Client: The target is the tail terminator of Appavirus, possibly just one domain of it. What is the binding site like?

Consultant: It spans a face of the target's sheet, the helix near its N-terminus and nearby loops. All structures and outcomes here are computed, with nothing measured in a lab.

Client: Here is the target: MTTWLRELRYAVADTTAAESAGLITWRRPDGPEPVYLPSEIGIHGVVMPESPDEAIALNLYPVQESPDTIVGAQFRMRAKTDSRLDLIEDALSNCWLDRWGGTLGGIRLVLATWASGASLGQDQNGRLERSANVYLRVERPLAHRTT

And the starting binder, our first reference: MYIIDVNFKGKEFVFYFPDSISKFDDDFQELVEEFLKEQIEDVLDDEDVDDVVEEILDLILENI

Predicted complex (target, then binder):
Amino acid sequence: MTTWLRELRYAVADTTAAESAGLITWRRPDGPEPVYLPSEIGIHGVVMPESPDEAIALNLYPVQESPDTIVGAQFRMRAKTDSRLDLIEDALSNCWLDRWGGTLGGIRLVLATWASGASLGQDQNGRLERSANVYLRVERPLAHRTT
Amino acid sequence: MYIIDVNFKGKEFVFYFPDSISKFDDDFQELVEEFLKEQIEDVLDDEDVDDVVEEILDLILENI
Repeated sequence: MTTWLRELRYAVADTTAAESAGLITWRRPDGPEPVYLPSEIGIHGVVMPESPDEAIALNLYPVQESPDTIVGAQFRMRAKTDSRLDLIEDALSNCWLDRWGGTLGGIRLVLATWASGASLGQDQNGRLERSANVYLRVERPLAHRTT
Repeated sequence: MYIIDVNFKGKEFVFYFPDSISKFDDDFQELVEEFLKEQIEDVLDDEDVDDVVEEILDLILENI
């Protein structure tokens, strides 16, 4: 669990940042949690940081175990304006909408689909939040589960 | 789809779970627990991880 799931989560973050045309930054954790500049939109783990104002928190959750494995990826994004959130959401959809084939950190991706998006309102500092959810249909090496 | 929002020691944990989970049996609960632990252990001390995971699991069970 831990090795493949961490590999998948890191690959999702890395792919998102790499295909964001420079809008989104991800730094692989190596001991301490990474620190992002105020000008960067960083991808964080499951805890949304206090700063900077623009940030993404990424978490994975199980959607379906069989017959195919479907893992949900939630991007919780924060910014001061809807237009900035629109830019972030566009970058996410450009990466994940109707993405098929390839691999994510050594795990074969069958299909990524855009599952949902929602406004999450404002935080206590008036910053806006949205969620975007992507369903990742992946091939997990557990052949004994197919029957 | 629903959102679980948990605050623990000044850290806000937000998880998103599909409302299409039609059955939450022991095997699926174990899988959810593994997903939560892997992600939470990066940001909390080892002694706190199980407490937060259990709180989130309790909230999930309340909503299914």

Weaker or stronger: the binder with Q39->E?

Consultant: Weaker, by prediction. From the binder's first helix, Q39 touches the target's R9, V46 and N59 and hydrogen-bonds to the backbone of L60. With glutamate, the binder cannot be placed reliably. The likely cause is losing the amide's hydrogen-bond donor and putting a charge in a tight spot.

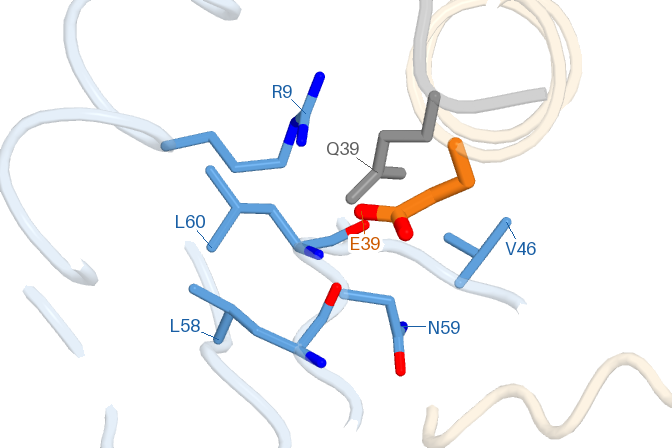
Q39->E laid onto the earlier design's pose near the target's R9, V46, N59 and L60, with the old side chain gray, the new one orange and target residues blue. Dashes in these pictures mark polar contacts in a single prediction; the text counts only contacts that most of the models share.

Client: Do F13->Y and F15->G make the binder stick better?

Consultant: No, predicted binding worsens. Both sit on the binder's second strand, F13 against the target's V46 and V47, F15 against V46 and N59. The new pose is uncertain. Glycine removes a ring and tends to loosen strands, but the tyrosine could share the blame.

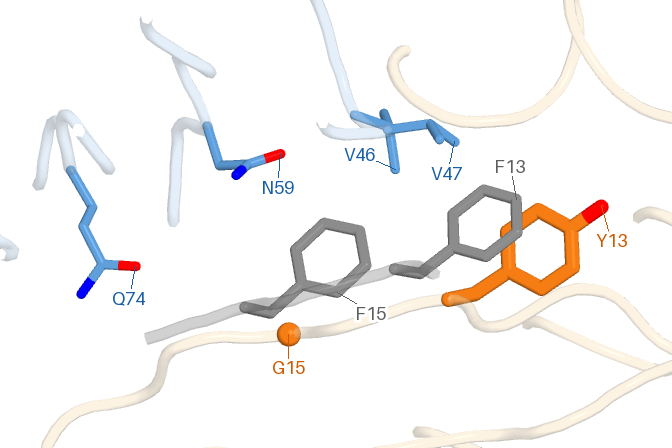
F13->Y and F15->G beside the target's V46, V47 and N59.

Client: Will the target be bound less tightly after F15->W and F35->Y?

Consultant: No, more tightly in the model, and this design becomes the reference. W15 trades the target's V46 for L60 and Y61 while keeping N59. Y35, on the first helix, still lies against the target's L5, L60, Y61, P62 and V71, though not W4. Large aromatics seem to suit this mostly hydrophobic patch, but neither mutation earns the credit alone.

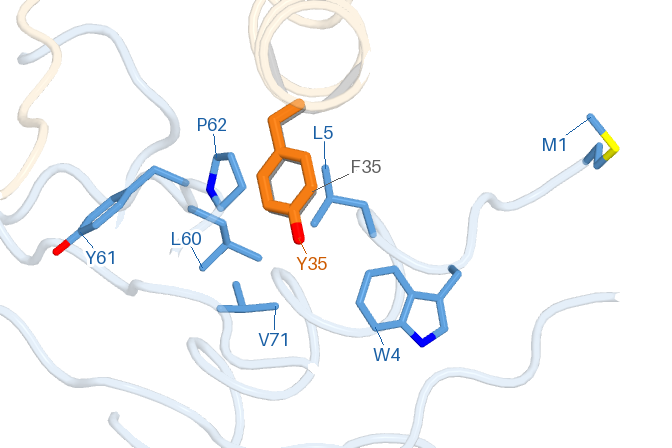
F35->Y among the target's W4, L5, L60, Y61, P62 and V71.

Client: Weaker or stronger with L31->F and Y35->F?

Consultant: Weaker is the prediction. The binder's L31 rests on the target's P62 and E65, one helical turn from Y35, and no dependable pose remains once both change. A ring at 31 may crowd the site, or the hydroxyl at 35 may be missed.

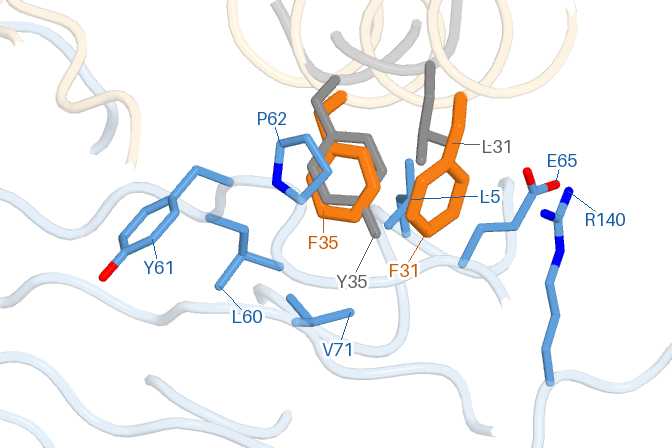
L31->F and Y35->F around the target's Y61, P62 and E65.

Client: Does combining V14->L, Y16->E and E54->D improve binding?

Consultant: Yes, it is predicted to, and all three join the reference. L14 keeps valine's contact with the target's R76 and adds a backbone hydrogen bond to N59. Y16 leaned on the target's Y61, Q74 and N133 and hydrogen-bonded to S116; E16 keeps Q74 and bonds to S131 and N133. A carboxylate plausibly suits these polar neighbors. Position 54, on the second helix, makes no lasting contact either way. The individual contributions are unresolved.

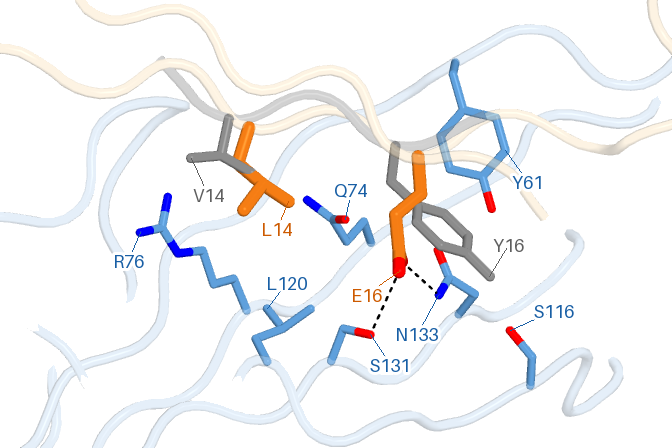
V14->L and Y16->E near the target's Q74, R76, S131 and N133.

Client: Is the target held less tightly after V43->I?

Consultant: Yes, far less tightly in the model. Both side chains touch the target's V47 from the first helix. Farther along that helix, though, F28 and V32 lose the target's P62, while E38 gains salt bridges to R6 and R9. Perhaps the extra carbon shifts how the helix sits.

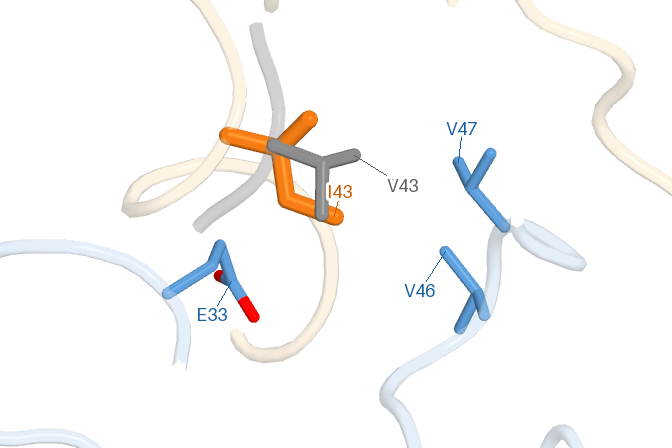
V43->I beside the target's V46 and V47.

Client: Weaker or stronger with E16->K, L31->F and D42->G?

Consultant: Much weaker, as predicted, with no trustworthy pose. Lysine cannot accept hydrogen bonds as E16 does at the target's S131 and N133. Glycine gives up D42's salt bridges to the target's R6 and R9, and position 31 again puts a ring by P62. Any of these could be responsible.

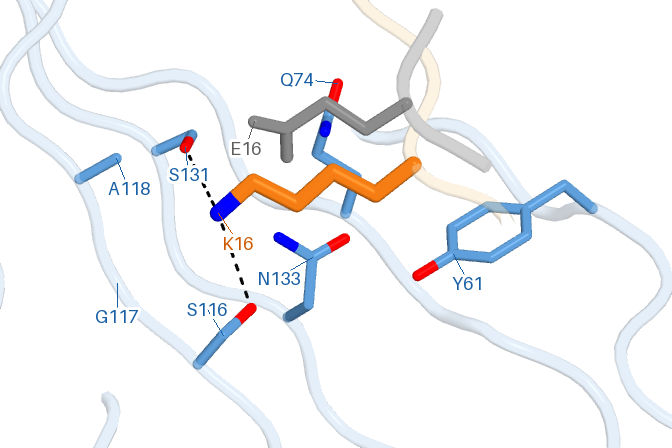
E16->K facing the target's Q74, S131 and N133.

Client: Does E38->I help the binder stick?

Consultant: No, computed binding gets worse. On the first helix, E38 touches the target's T3 and L5 and hydrogen-bonds to T3. Isoleucine keeps only L5, which suggests the polar tip matters.

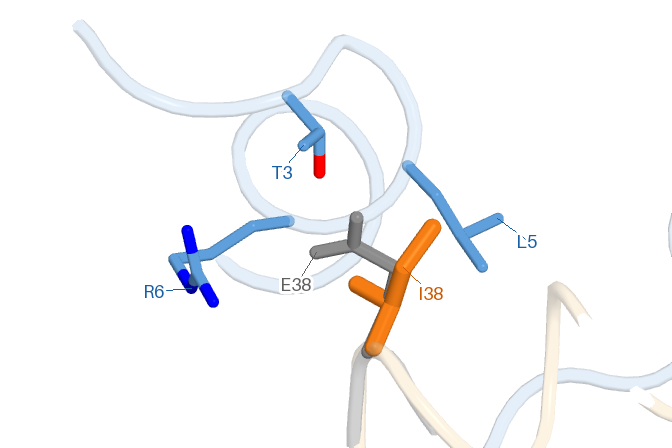
E38->I near the target's T3, L5 and R6.

Client: Will binding loosen after E12->A, L14->K and E34->K?

Consultant: Yes, it is expected to. The binder loses two salt bridges, E12 to the target's R76 and E34 to its R140. A12 only grazes the surface, and K34 finds no steady partner. K14 pairs with the target's E129 but loses the backbone bond to N59. Removing acids and adding lysines near arginines probably costs more than the new pair returns.

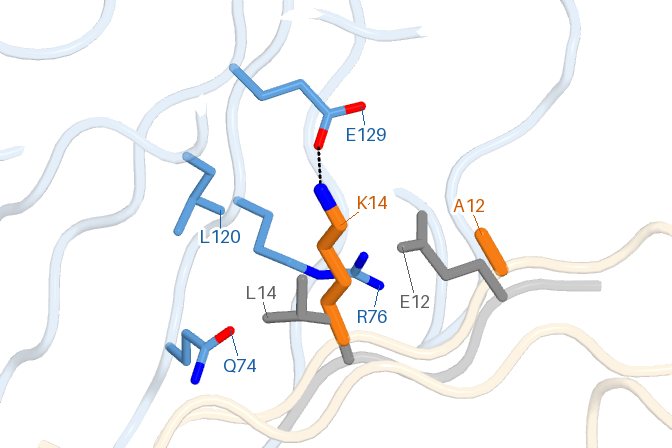
E12->A and L14->K near the target's R76 and E129.

Client: Weaker or stronger with L31->A alone?

Consultant: Far weaker in the prediction, and the binder's placement becomes uncertain. Alanine is presumably too short to cover the target's P62 and E65 as leucine does. Both designs with phenylalanine here also fare badly, though they carry other mutations.

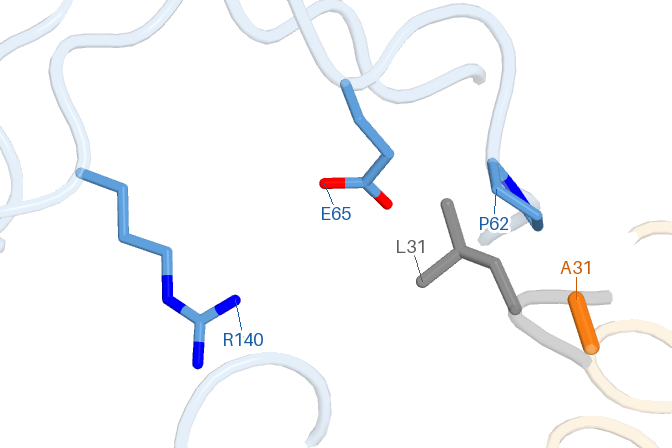
L31->A beside the target's P62 and E65.

Client: Does K11->R give a better grip?

Consultant: No, the modelled grip is worse. Either residue lies against the target's V47 from the second strand. Elsewhere, the binder's E38 swaps its hydrogen bond to the target's T3 for salt bridges to R6 and R9. The local contacts do not explain the loss.

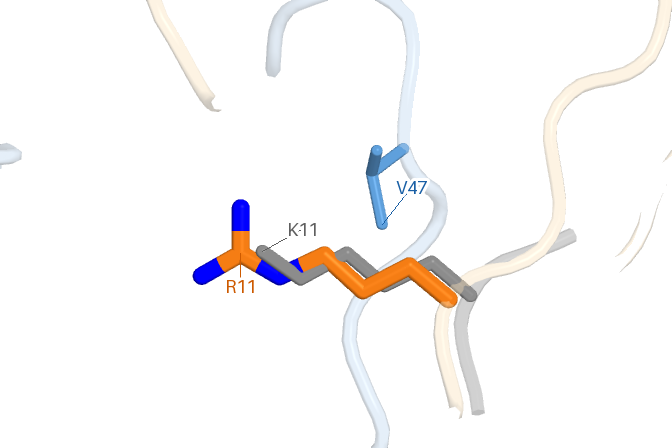
K11->R beside the target's V47.

Client: Will the target be bound less tightly after F17->W?

Consultant: No, about equally tightly by prediction, so F17 stays. The larger ring on the second strand keeps the target's Y61 and adds P62. Meanwhile, the binder's L14 loses its backbone bond to N59 and E16 gains one to Q74, so the changes may cancel.

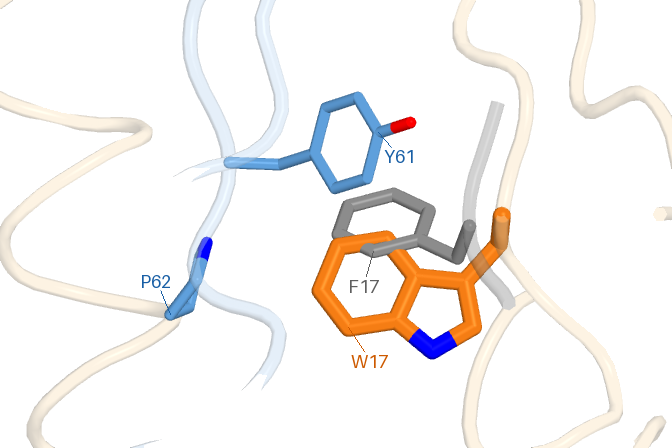
F17->W next to the target's Y61 and P62.

Client: Weaker or stronger with D42->E?

Consultant: Stronger in the model, and it enters the reference. Glutamate keeps the first helix's salt bridges to the target's R6 and R9 and adds a hydrogen bond to its Y10. The longer reach probably presents the same charge more comfortably.

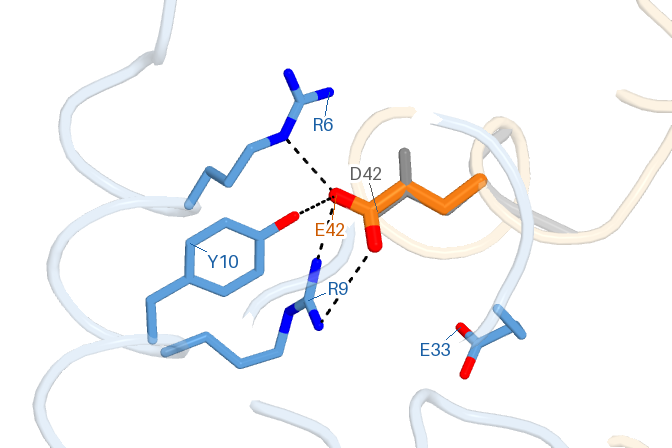
D42->E with the target's R6, R9, Y10 and E33.

Client: Do K11->R and F28->W together improve binding?

Consultant: No, they are predicted to worsen it. R11 keeps the target's V47 and gains a salt bridge to its E33. But where F28 covered the target's P62 and V63 from the first helix, W28 makes no stable contact, and the binder's F24 takes over there. Tryptophan may be too bulky, although R11 is also unfavorable alone.

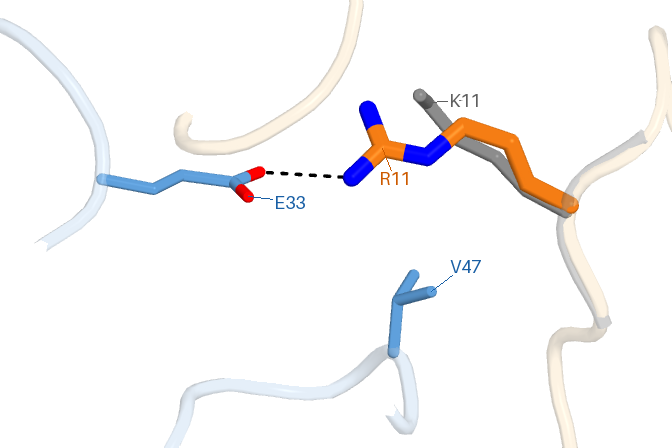
K11->R near the target's E33 and V47.

Client: Is the target held less tightly after D46->P?

Consultant: No, more tightly as computed, so the reference takes it. This position in the binder's second helix has no steady target contact before or after. Proline might stiffen the local backbone, but contacts offer no explanation.

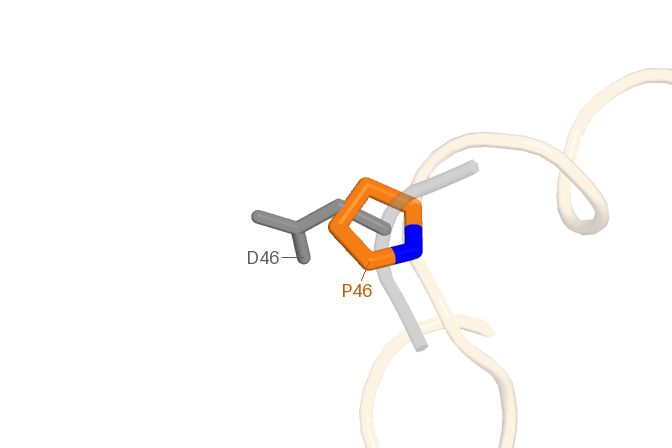
D46->P, with no target residue close enough to draw.

Client: Weaker or stronger with M1->N?

Consultant: Neither, by prediction, and M1 stays. At the binder's N-terminus, methionine rests on the target's Y61 and N133, while asparagine hydrogen-bonds to both and to Y135. It looks like an even trade of packing for polar bonds.

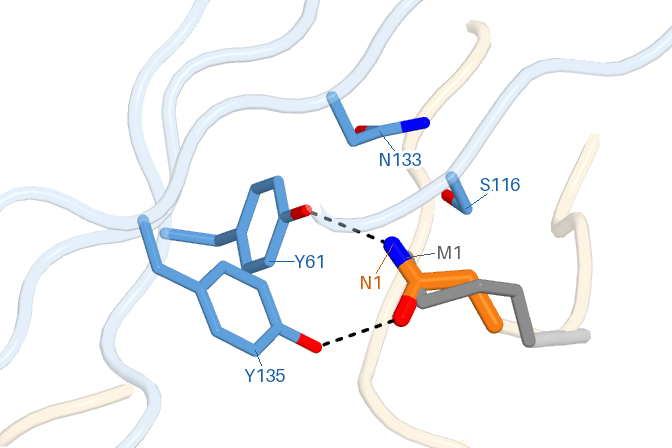
M1->N near the target's Y61, N133 and Y135.

Client: Do F8->Y and E38->I make the binder stick better?

Consultant: No, modelled binding is far worse. Position 8, on the first strand, has no lasting target contact as either residue. I38 touches the target's T3 and L5 but again lacks the hydrogen bond to T3, and the binder's E16 loses its side-chain bond to Q74. Tyrosine might disturb the binder's own core, but its share is unclear.

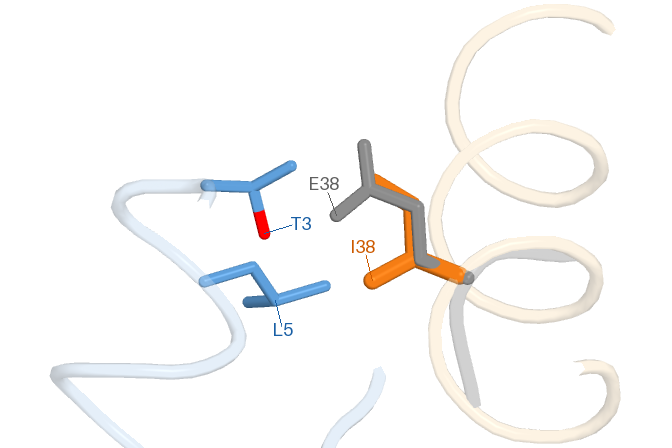
E38->I beside the target's T3 and L5.

Client: Which design is best overall?

Consultant: The one carrying V14->L, F15->W, Y16->E, F35->Y, D42->E, D46->P and E54->D. It has a confidently modelled interface and far better predicted binding than the start: MYIIDVNFKGKEFLWEFPDSISKFDDDFQELVEEYLKEQIEEVLDPEDVDDVVDEILDLILENI

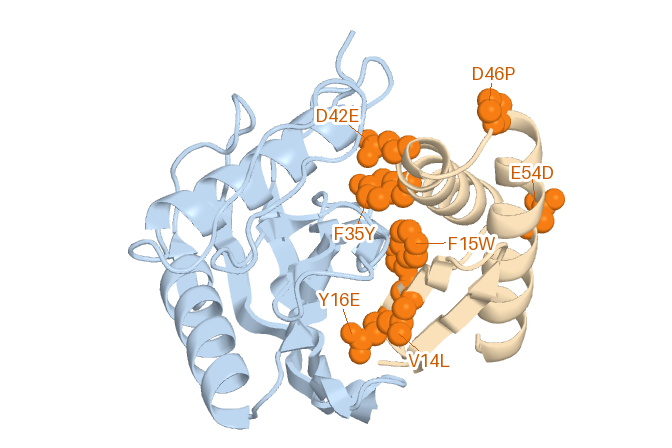
The whole final complex, with the target pale blue, the binder pale orange and side chains that differ from the start as orange spheres.

Client: What does this target want from a binder?

Consultant: The predictions favor a hydrophobic center with well-matched polar edges. The binder's W15, F17, F28, L31 and Y35 cover the target's N59 to V63 stretch, Q39 offers an amide to its L60 backbone, and F13 and a compact V43 meet its V47. Around these, binder glutamates are favored: 12 for the target's R76, 16 for S131 and N133, 34 for R140, 38 for T3, and 42 for R6 and R9. Away from the interface, proline is favored at binder position 46.

On the binder, the predictions argue against glutamate at 39, alanine at 31, isoleucine at 38 or 43, and arginine at 11. Glycine at 15 or 42, larger rings at 28 or 31, and lysine at 14, 16 or 34 also look risky, though these appear only in combinations.